The target is the bacteriocin resistance YdeI/OmpD-like protein: MPSKNISEGVVHRLPNDLRKTLLADENTLELWENITPLARNEWICWVEDAKREDTRLKRINRVSSDLKAGKRRPCCWPGCPHRKK

We start from this antibody Fv, its heavy chain (HC) and light chain (LC) each numbered sequentially: VH: DVQLQESGPSLVKPSQTLSLTCSVTGDSGTIRARSWIRKFPGNRLEYMGYVTFFEKTNYNPSLKSRISITRDTSKNQYYLDLNSVTTEDTATYYCANRRGEYWGQGTLVTVSA VL: DIVLTQSPATLSVTPGNSVSLSCRASQSVDDELHWYQQKSHESPRLLIKAASERLSGIPSRFSGSGSGTDFTLSINSVETEDFGMYFCQQVLYLPLTFGGGTKLEIK

Co-folded model of the target and the binder:
């Protein structure tokens, strides 16, 4: 299977709104590509776990700011509950 | 006001290594990946690969491990080495940012005996 | 590799008329399709990203549409500075690939 240009999670695909935010800032994109597949999976799952659109948008923006601050995964989140494969 | 400029020889003999430099100016300390793209005679474009700020690379499989893309952060330069060239490697070579927004002017490299 | 087929190969148009350029992908690339313009002796210039997002400074007469496998670049009321080559590029799958190009020329 061909590899994606922008890396995804282990079990989670990269949603379009997060993908566009990552692409809008080259620094954020580079940091995203430098974390592990498991870490990316945690960020994606955390974003998608939001029930409200305004919470989702805040989480998407926080992916960018937290990556720039050196964080590798969402703070204080219990982790992705999805364990397929 | 980000500017990219390719430099290197315009003529390379078959079996030699083609080596080019991409110099970047106007970059305000941004973490960036840099790509190499070439345009063959007949207007065919080929994405060759990129190197990230963290020195991870991704290469077009068509180049069969002949390619190496590297960087020197202290000089804000990015390098292309293409080994064992043939006349089929004659092309205009460009460096660009990963998102394709900034391109160098291109440099024609002719491979001939 | 994802093959992008651009048609027509050459498109002759009188300035003032509108045109559409086609790019078809061999498999879905979602909206991850870019359009470039390249005039003689110049570097490629990114016009449209993500199928429809016009870059800053690109005239509003350029627009992009489509998703999946079929994409269109439209130029409303072609101007003389618009003549040149147009390339599509898919950016979803590695290796990134370009279409073969459409030459837009004066009729």
């Amino acid at each position: 299977m061909p590899s994606k240009n922008i890396s995804e999670g282990v079990v989670h695909r990269l949603p379009n709104d997060l993908r566009k935010t990552l692409l809008a800032d080259e620094n954020t994109l580079e940091l995203w590509e430098n974390i592990t597949p498991l870490a990316r999976n945690e960020w994606i799952c955390w974003v998608e776990d939001a029930k409200r659109e305004d919470t989702r948008l805040k989480r998407i923006n926080r992916v960018s700011s937290d990556l720039k601050a050196g964080k590798r995964r969402p703070c204080c989140w219990p982790g992705c509950p999805h364990r397929k494969k | 006001d980000v500017q990219l400029q390719e430099s290197g020889p315009s003529l390379v003999k078959p079996s030699q290594t083609l080596s080019l430099t991409c110099s970047v100016t106007g970059d305000s300390g941004t973490i960036r990946a840099r790509s190499w793209i070439r345009k063959f005679p007949g207007n065919r474009l080929e994405y060759m690969g990129y190197v990230t700020f963290f020195e991870k690379t991704n290469y077009n499989p068509s180049l069969k491990s002949r390619i190496s893309i590297t960087r020197d952060t202290s000089k804000n330069q990015y390098y292309l080495d293409l080994n064992s060239v043939t006349t089929e490697d004659t092309a205009t070579y460009y460096c660009a940012n990963r998102r394709g927004e900034y391109w160098g002017q291109g440099t024609l490299v002719t491979v001939s005996a | 590799d994802i093959v992008l087929t651009q048609s027509p190969a050459t498109l002759s148009v009188t300035p003032g008329n509108s045109v559409s350029l086609s790019c078809r992908a061999s498999q879905s690339v979602d909206d991850e399709l870019h359009w470039y313009q390249q005039k003689s002796h110049e570097s490629p210039r990114l016009l449209i990203k993500a199928a429809s997002e016009r870059l800053s400074g690109i005239p509003s007469r350029f627009s992009g549409s489509g998703s999946g496998t079929d994409f269109t670049l439209s130029i409303n009321s072609v101007e003389t500075e618009d003549f040149g080559m147009y390339f599509c590029q898919q950016v979803l799958y590695l290796p990134l690939t370009f279409g073969g190009g459409t030459k837009l020329e004066i009729k």

Every structure and binding outcome here is a computed prediction, and none has been measured.

Our first candidate has four mutations: HC F to W at position 54, HC K to T at 56, LC A to S at 50 and LC L to V at 96. The original residues, in order, rest against the target's E30, L31 and N34, hydrogen-bond to its E33 backbone, graze K20 and pack against N5. This binder is predicted to underperform the starting design, which remains our template. HC W54 keeps the same partners and LC S50 hydrogen-bonds to K20, but HC T56 and LC V96 hardly reach the target. Shortening those side chains may be the cost.

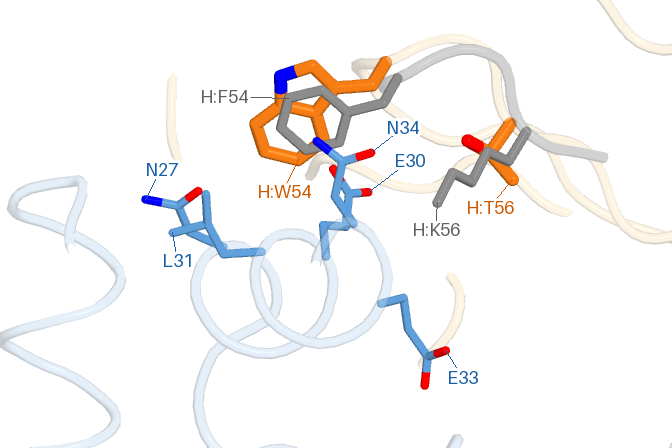
HC F to W at 54 and K to T at 56 near target E30, L31, E33 and N34, with old side chains gray, new ones orange and target residues blue. Each close-up shows one of several predicted models, with close polar atoms joined by dashes; the discussion ignores those that don't recur across predictions.

Next come HC R to A at position 98 and LC L to F at 96. The arginine hydrogen-bonds to target N5, lies against L29 and forms a salt bridge with E33, while the leucine also meets N5. Should these mutations be adopted, we expect the target to be held far more weakly. No reliable bound arrangement emerges. Losing the arginine's polar network is a plausible cause, as is crowding by phenylalanine.

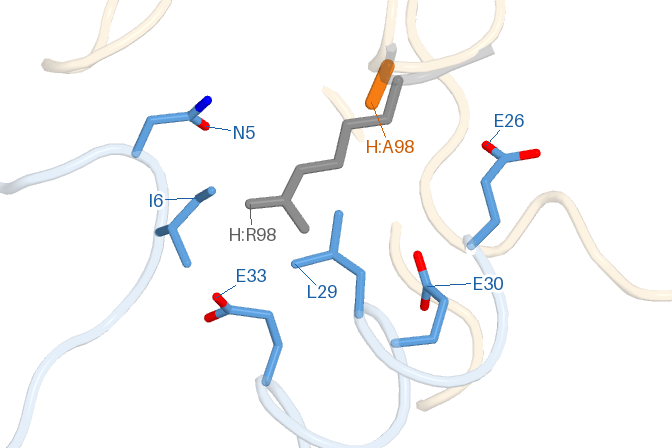
HC R to A at 98, overlaid on the template's pose, near target N5, L29 and E33.

Now take LC L to W at position 92, in CDR-L3. The leucine packs against target K4 and pairs backbone to backbone with N5. Modelled in complex, this variant is seemingly a stronger binder, and it becomes the template. Tryptophan keeps those contacts and reaches R19, which also gains a salt bridge from LC D30. The broad ring probably suits the long lysine and arginine side chains.

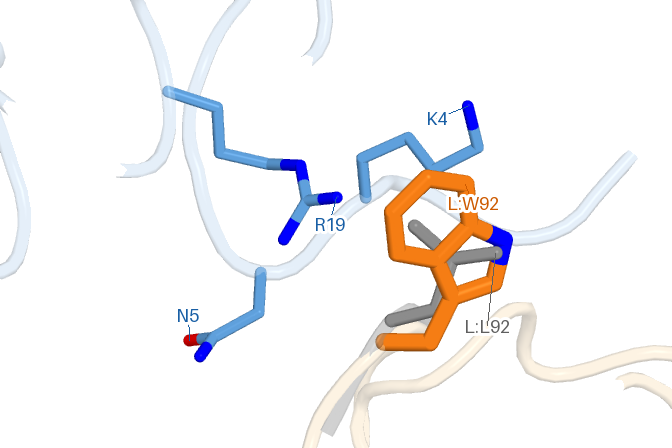
LC L to W at 92, with target K4, N5 and R19.

We turn to HC A to P at position 33 and LC Y to W at 93. The alanine's backbone hydrogen-bonds to target E30, and the tyrosine covers P2 and K4. This candidate looks like a worse binder in the prediction, so we leave it. LC W93 adds S3 and HC R34 picks up E30, but HC P33 loses contact and HC I31 slips off N27 and E30. Proline has no backbone NH to donate, which may explain the disruption.

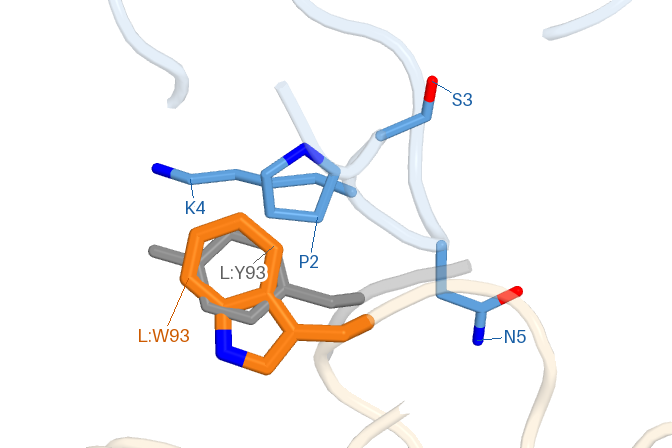
LC Y to W at 93, with target P2, S3 and K4.

In CDR-H2 we try HC T to S at position 52 and HC F to Y at 53. The threonine brushes target E30, and the phenylalanine's backbone hydrogen-bonds to it. Here we have a binder predicted to outperform the template, so both mutations carry forward. The contacts are essentially unchanged and do not explain the gain.

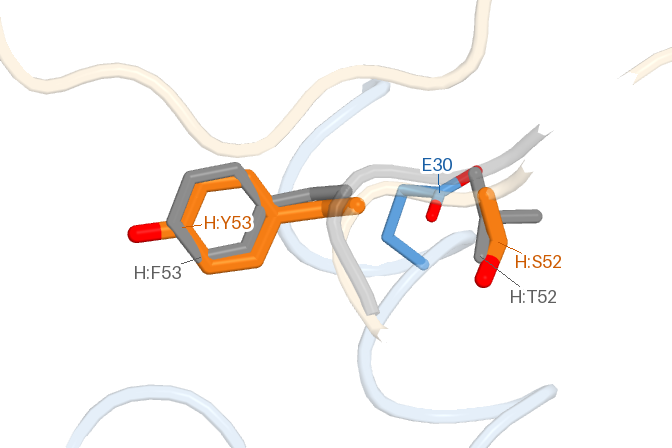
HC F to Y at 53 and T to S at 52, beside target E30.

Consider HC I to S at position 31 with HC R to L at 99. The isoleucine lies across target N27, E30 and L31, with a backbone hydrogen bond to N27. The arginine bonds to the L23 and A24 backbones and leans on E26. With these mutations, the target should be held about equally tightly, and the template stays. HC S31 only skims E26, while HC L99 packs against L23 and E26, perhaps making up for what is lost.

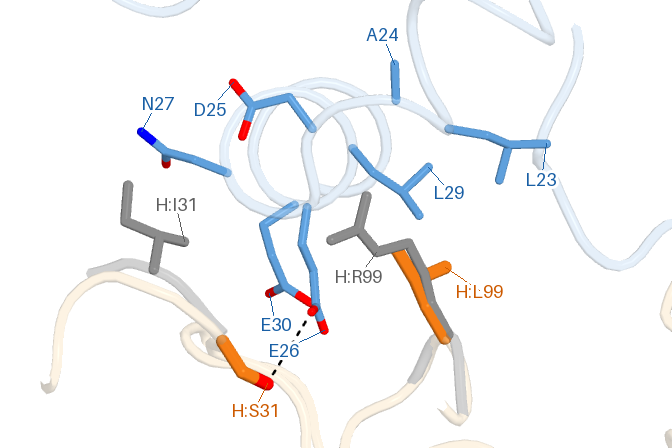
HC R to L at 99 and I to S at 31, near target L23, A24, E26 and N27.

The next candidate repeats that pair and adds HC R to W at position 34 and HC E to T at 101. The arginine just grazes target E26, and the glutamate has no lasting contact. The modelled complex suggests a stronger binder, and all four mutations enter the template. HC S31 now hydrogen-bonds to N27 through backbone and side chain, HC Y53 packs against E30, and HC L99 rests on E26. Neither added residue steadily touches the target, so they may act indirectly, by shaping the loops.

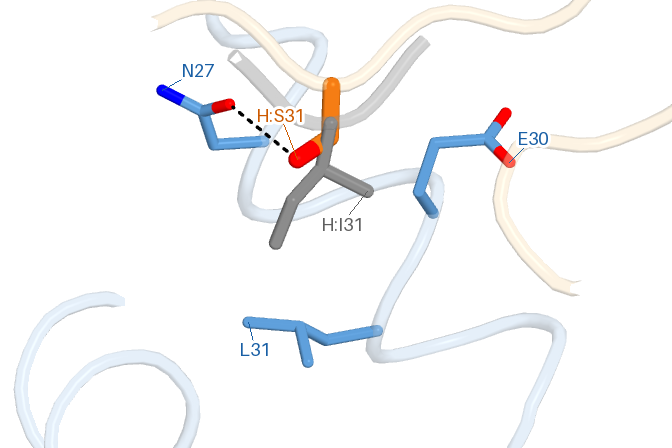
HC I to S at 31, with target N27, E30 and L31.

Now we combine HC R to K at position 32 with LC D to Y at 31, A to G at 50 and L to Q at 94. The arginine forms a salt bridge with target E26, and the aspartate with R19 and K20. The alanine grazes K20, and the leucine lies along S3, K4 and N5. This variant looks computationally like a worse binder, and we set it aside. LC Q94 preserves the contacts, but HC K32 and LC Y31 lose their salt bridges, and LC D30 and E32 lose theirs to R19. Weaker charge pairing is a likely contributor.

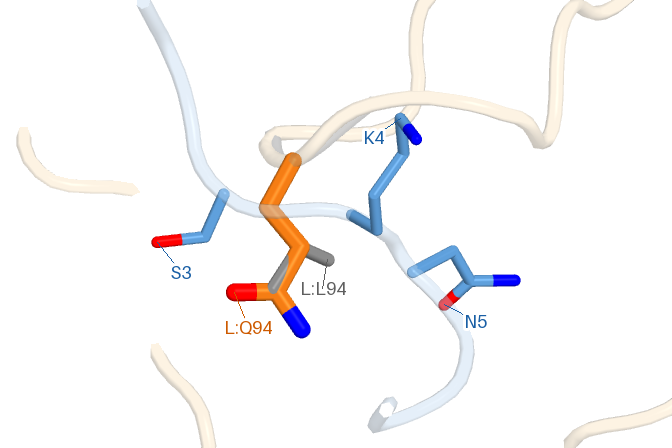
LC L to Q at 94, with target S3, K4 and N5.

Then come HC F to Y at position 54, where the ring meets target E30, L31 and N34, and LC D to L at 31, where the acid pairs with R19 and K20. This binder is predicted roughly to match the template, which we keep. HC Y54 has the same partners, while LC L31 barely reaches N16 and the light-chain salt bridges to R19 disappear. Either those are dispensable or the tyrosine compensates.

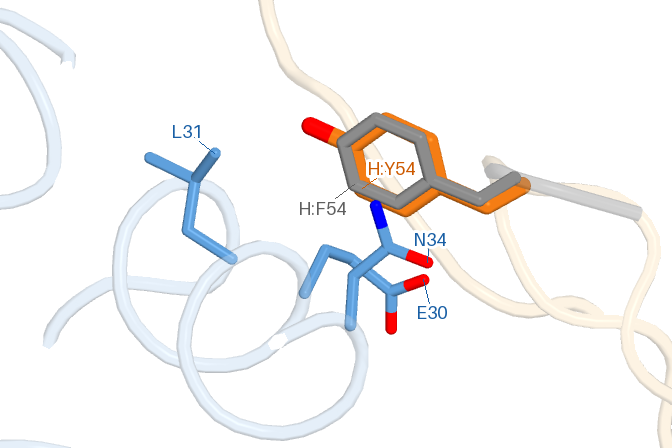
HC F to Y at 54, with target E30, L31 and N34.

Take HC Y to I at position 53 alone. The tyrosine packs against target E30 and hydrogen-bonds to it through the backbone. Should we adopt isoleucine, the predicted hold is weaker, so tyrosine stays. The packing survives, but that hydrogen bond goes, as do those from HC S31 to N27. Phenylalanine and tyrosine both support the bond to E30, so a branched side chain may seat this loop less well than a ring.

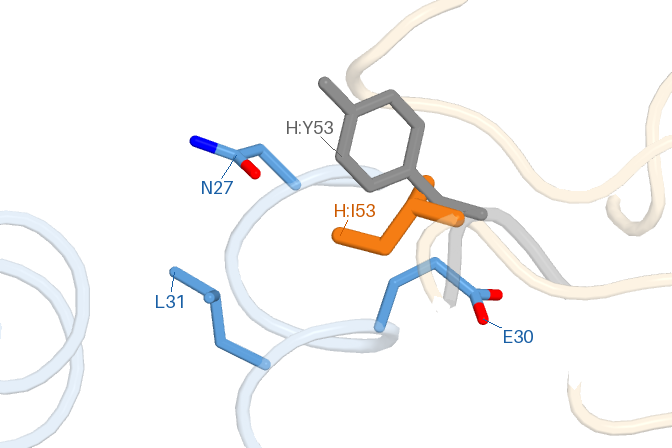
HC Y to I at 53, near target N27, E30 and L31.

Next we have HC S to R at position 31, E to G at 55 and L to R at 99, plus LC W to L at 92. The serine bonds to target N27, the glutamate has no regular partner, the leucine meets E26, and the tryptophan spans K4, N5 and R19. As modelled, this is seemingly a weaker binder, and the template stands. HC R31 keeps the bonds to N27 and HC R99 still meets E26, but LC L92 gives up R19 and HC R98 loses E33. Undoing the earlier tryptophan gain probably contributes.

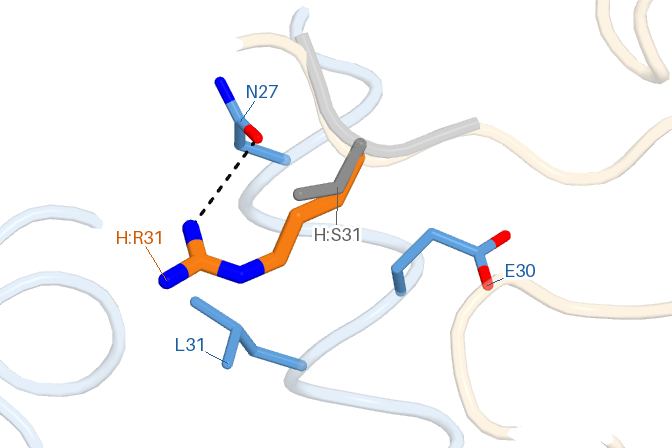
HC S to R at 31, with target N27, E30 and L31.

Now try HC R to K at position 32, A to L at 33 and L to F at 99, with LC V to T at 91. The arginine and leucine contact target E26, while the alanine and valine backbones bond to E30 and N5 respectively. In the prediction this looks like a far worse binder, so nothing carries forward. LC T91 keeps its bond and HC F99 spreads over L23, E26 and L29. However, HC K32 forms no salt bridge, HC L33 bonds to E26 instead, and HC S31 leaves N27. The added bulk may displace CDR-H1.

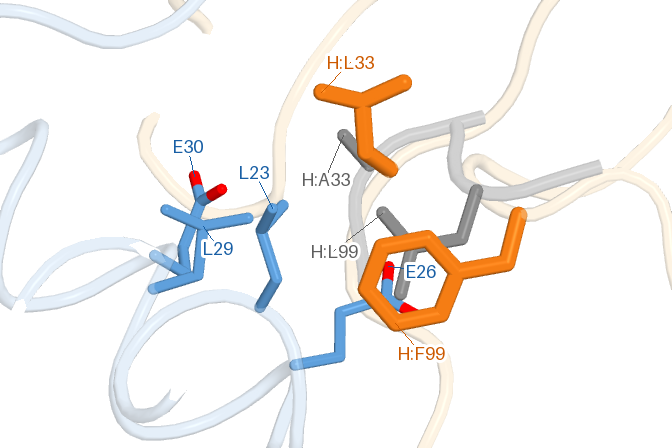
HC L to F at 99 and A to L at 33, near target L23, E26, L29 and E30.

We move to HC R to N at position 32 and LC D to T at 31, residues that pair with target E26 and with R19 and K20 respectively. This binder is predicted to underperform the template by a wide margin and is dropped. Neither replacement forms a salt bridge, and CDR-H1 loses backbone bonds to N27 and E30. Since replacing LC D31 was tolerated once, suspicion falls mainly on losing the arginine.

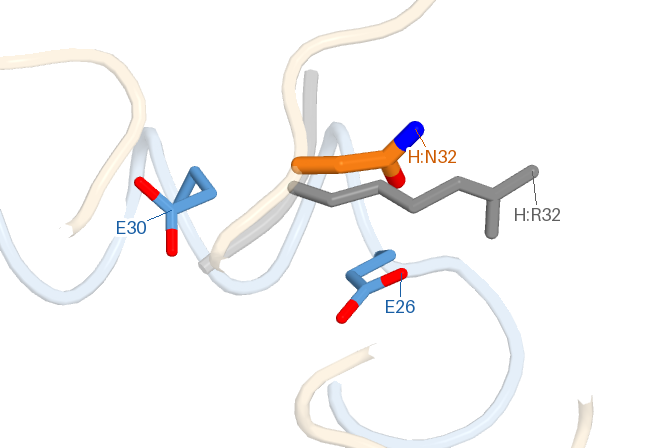
HC R to N at 32, with target E26 and E30.

Another candidate carries HC G to S at position 29, F to M at 54 and R to K at 98, with LC L to I at 94. The glycine skims target N27, the phenylalanine covers E30, L31 and N34, the arginine links N5 and E33, and the leucine follows S3 to N5. With these adopted, we expect a much weaker hold, so the template remains. HC S29 and LC I94 change little, but HC M54 retains only N34, and HC K98 abandons N5 and E33 for E30. Lysine probably cannot reproduce arginine's branching hydrogen bonds, though the lost ring may matter too.

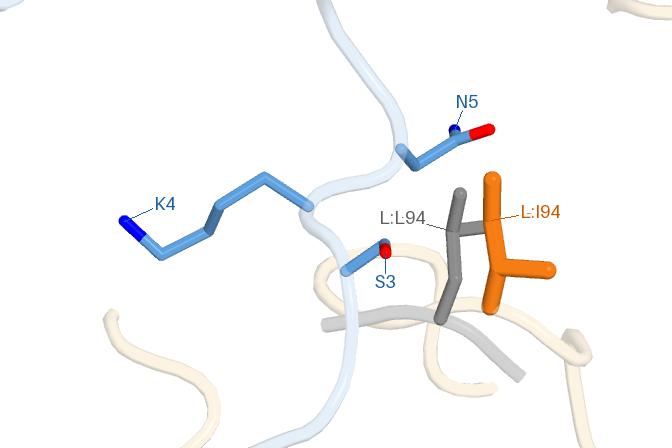
LC L to I at 94, with target S3, K4 and N5.

Now consider HC S to D at position 52, with LC D to Q at 30, Y to G at 93 and L to F at 96. The original residues, in order, brush target E30, pair with R19, cover P2 and K4, and meet N5. This variant is seemingly a far weaker binder when modelled, and we discard it. It finds no dependable pose, so the cause is uncertain. An acid beside E30 could repel it, glycine removes a packing surface, and LC F96 also appeared in the earlier candidate that lacked a pose.

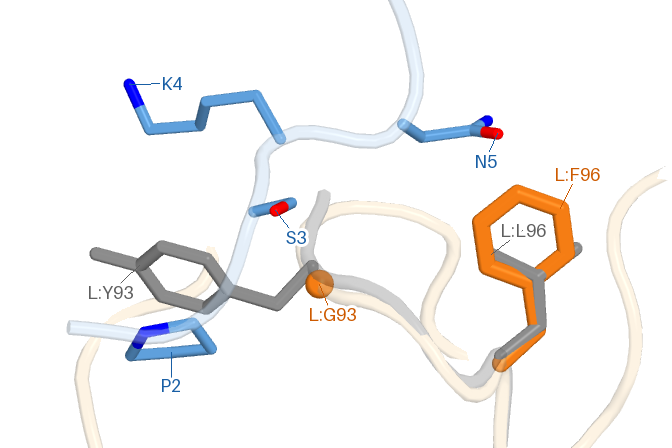
LC Y to G at 93 and L to F at 96, overlaid on the template's pose, near target P2, K4 and N5.

Our best design therefore carries HC S31, W34, S52, Y53, L99 and T101, plus LC W92. It has a confidently modelled interface and is predicted to bind far better than the start.

Its sequence is: VH: DVQLQESGPSLVKPSQTLSLTCSVTGDSGTSRAWSWIRKFPGNRLEYMGYVSYFEKTNYNPSLKSRISITRDTSKNQYYLDLNSVTTEDTATYYCANRLGTYWGQGTLVTVSA VL: DIVLTQSPATLSVTPGNSVSLSCRASQSVDDELHWYQQKSHESPRLLIKAASERLSGIPSRFSGSGSGTDFTLSINSVETEDFGMYFCQQVWYLPLTFGGGTKLEIK

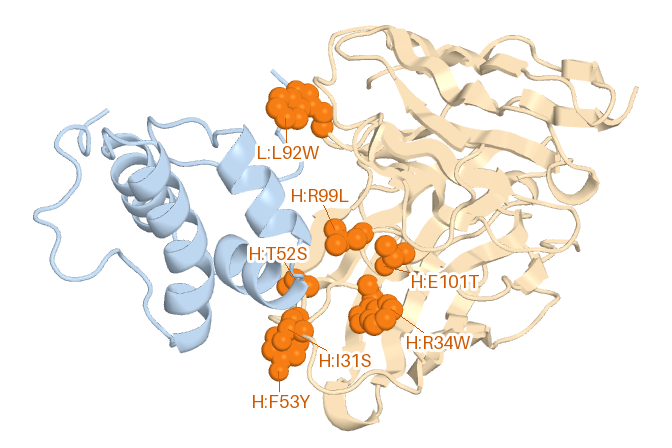
The final complex, with the target pale blue, the binder pale orange and side chains differing from the start as orange spheres.

So what does this target want? Along its helical stretch from E26 to N34, the predictions favor arginine at HC 32 for E26, and at HC 98 to link E33 with N5. They favor a small HC 33 that can hydrogen-bond through its backbone to E30, and aromatic rings at HC 53 and 54. Serine at HC 31 suits N27 in the company of HC W34 and T101.

At the target's N-terminal loop, they favor backbone pairing from LC 91, 92 and 94, with tryptophan at 92 reaching R19, tyrosine at 93 and leucine at 96. Light-chain acids complement R19 and K20, though LC D31 appears negotiable.

The predictions discourage replacing either key arginine, even with lysine, putting proline or bulk at HC 33, and resizing LC 96, although these warnings all come from combined mutations. The one loss traced to a single mutation is isoleucine at HC 53, so keep a ring there.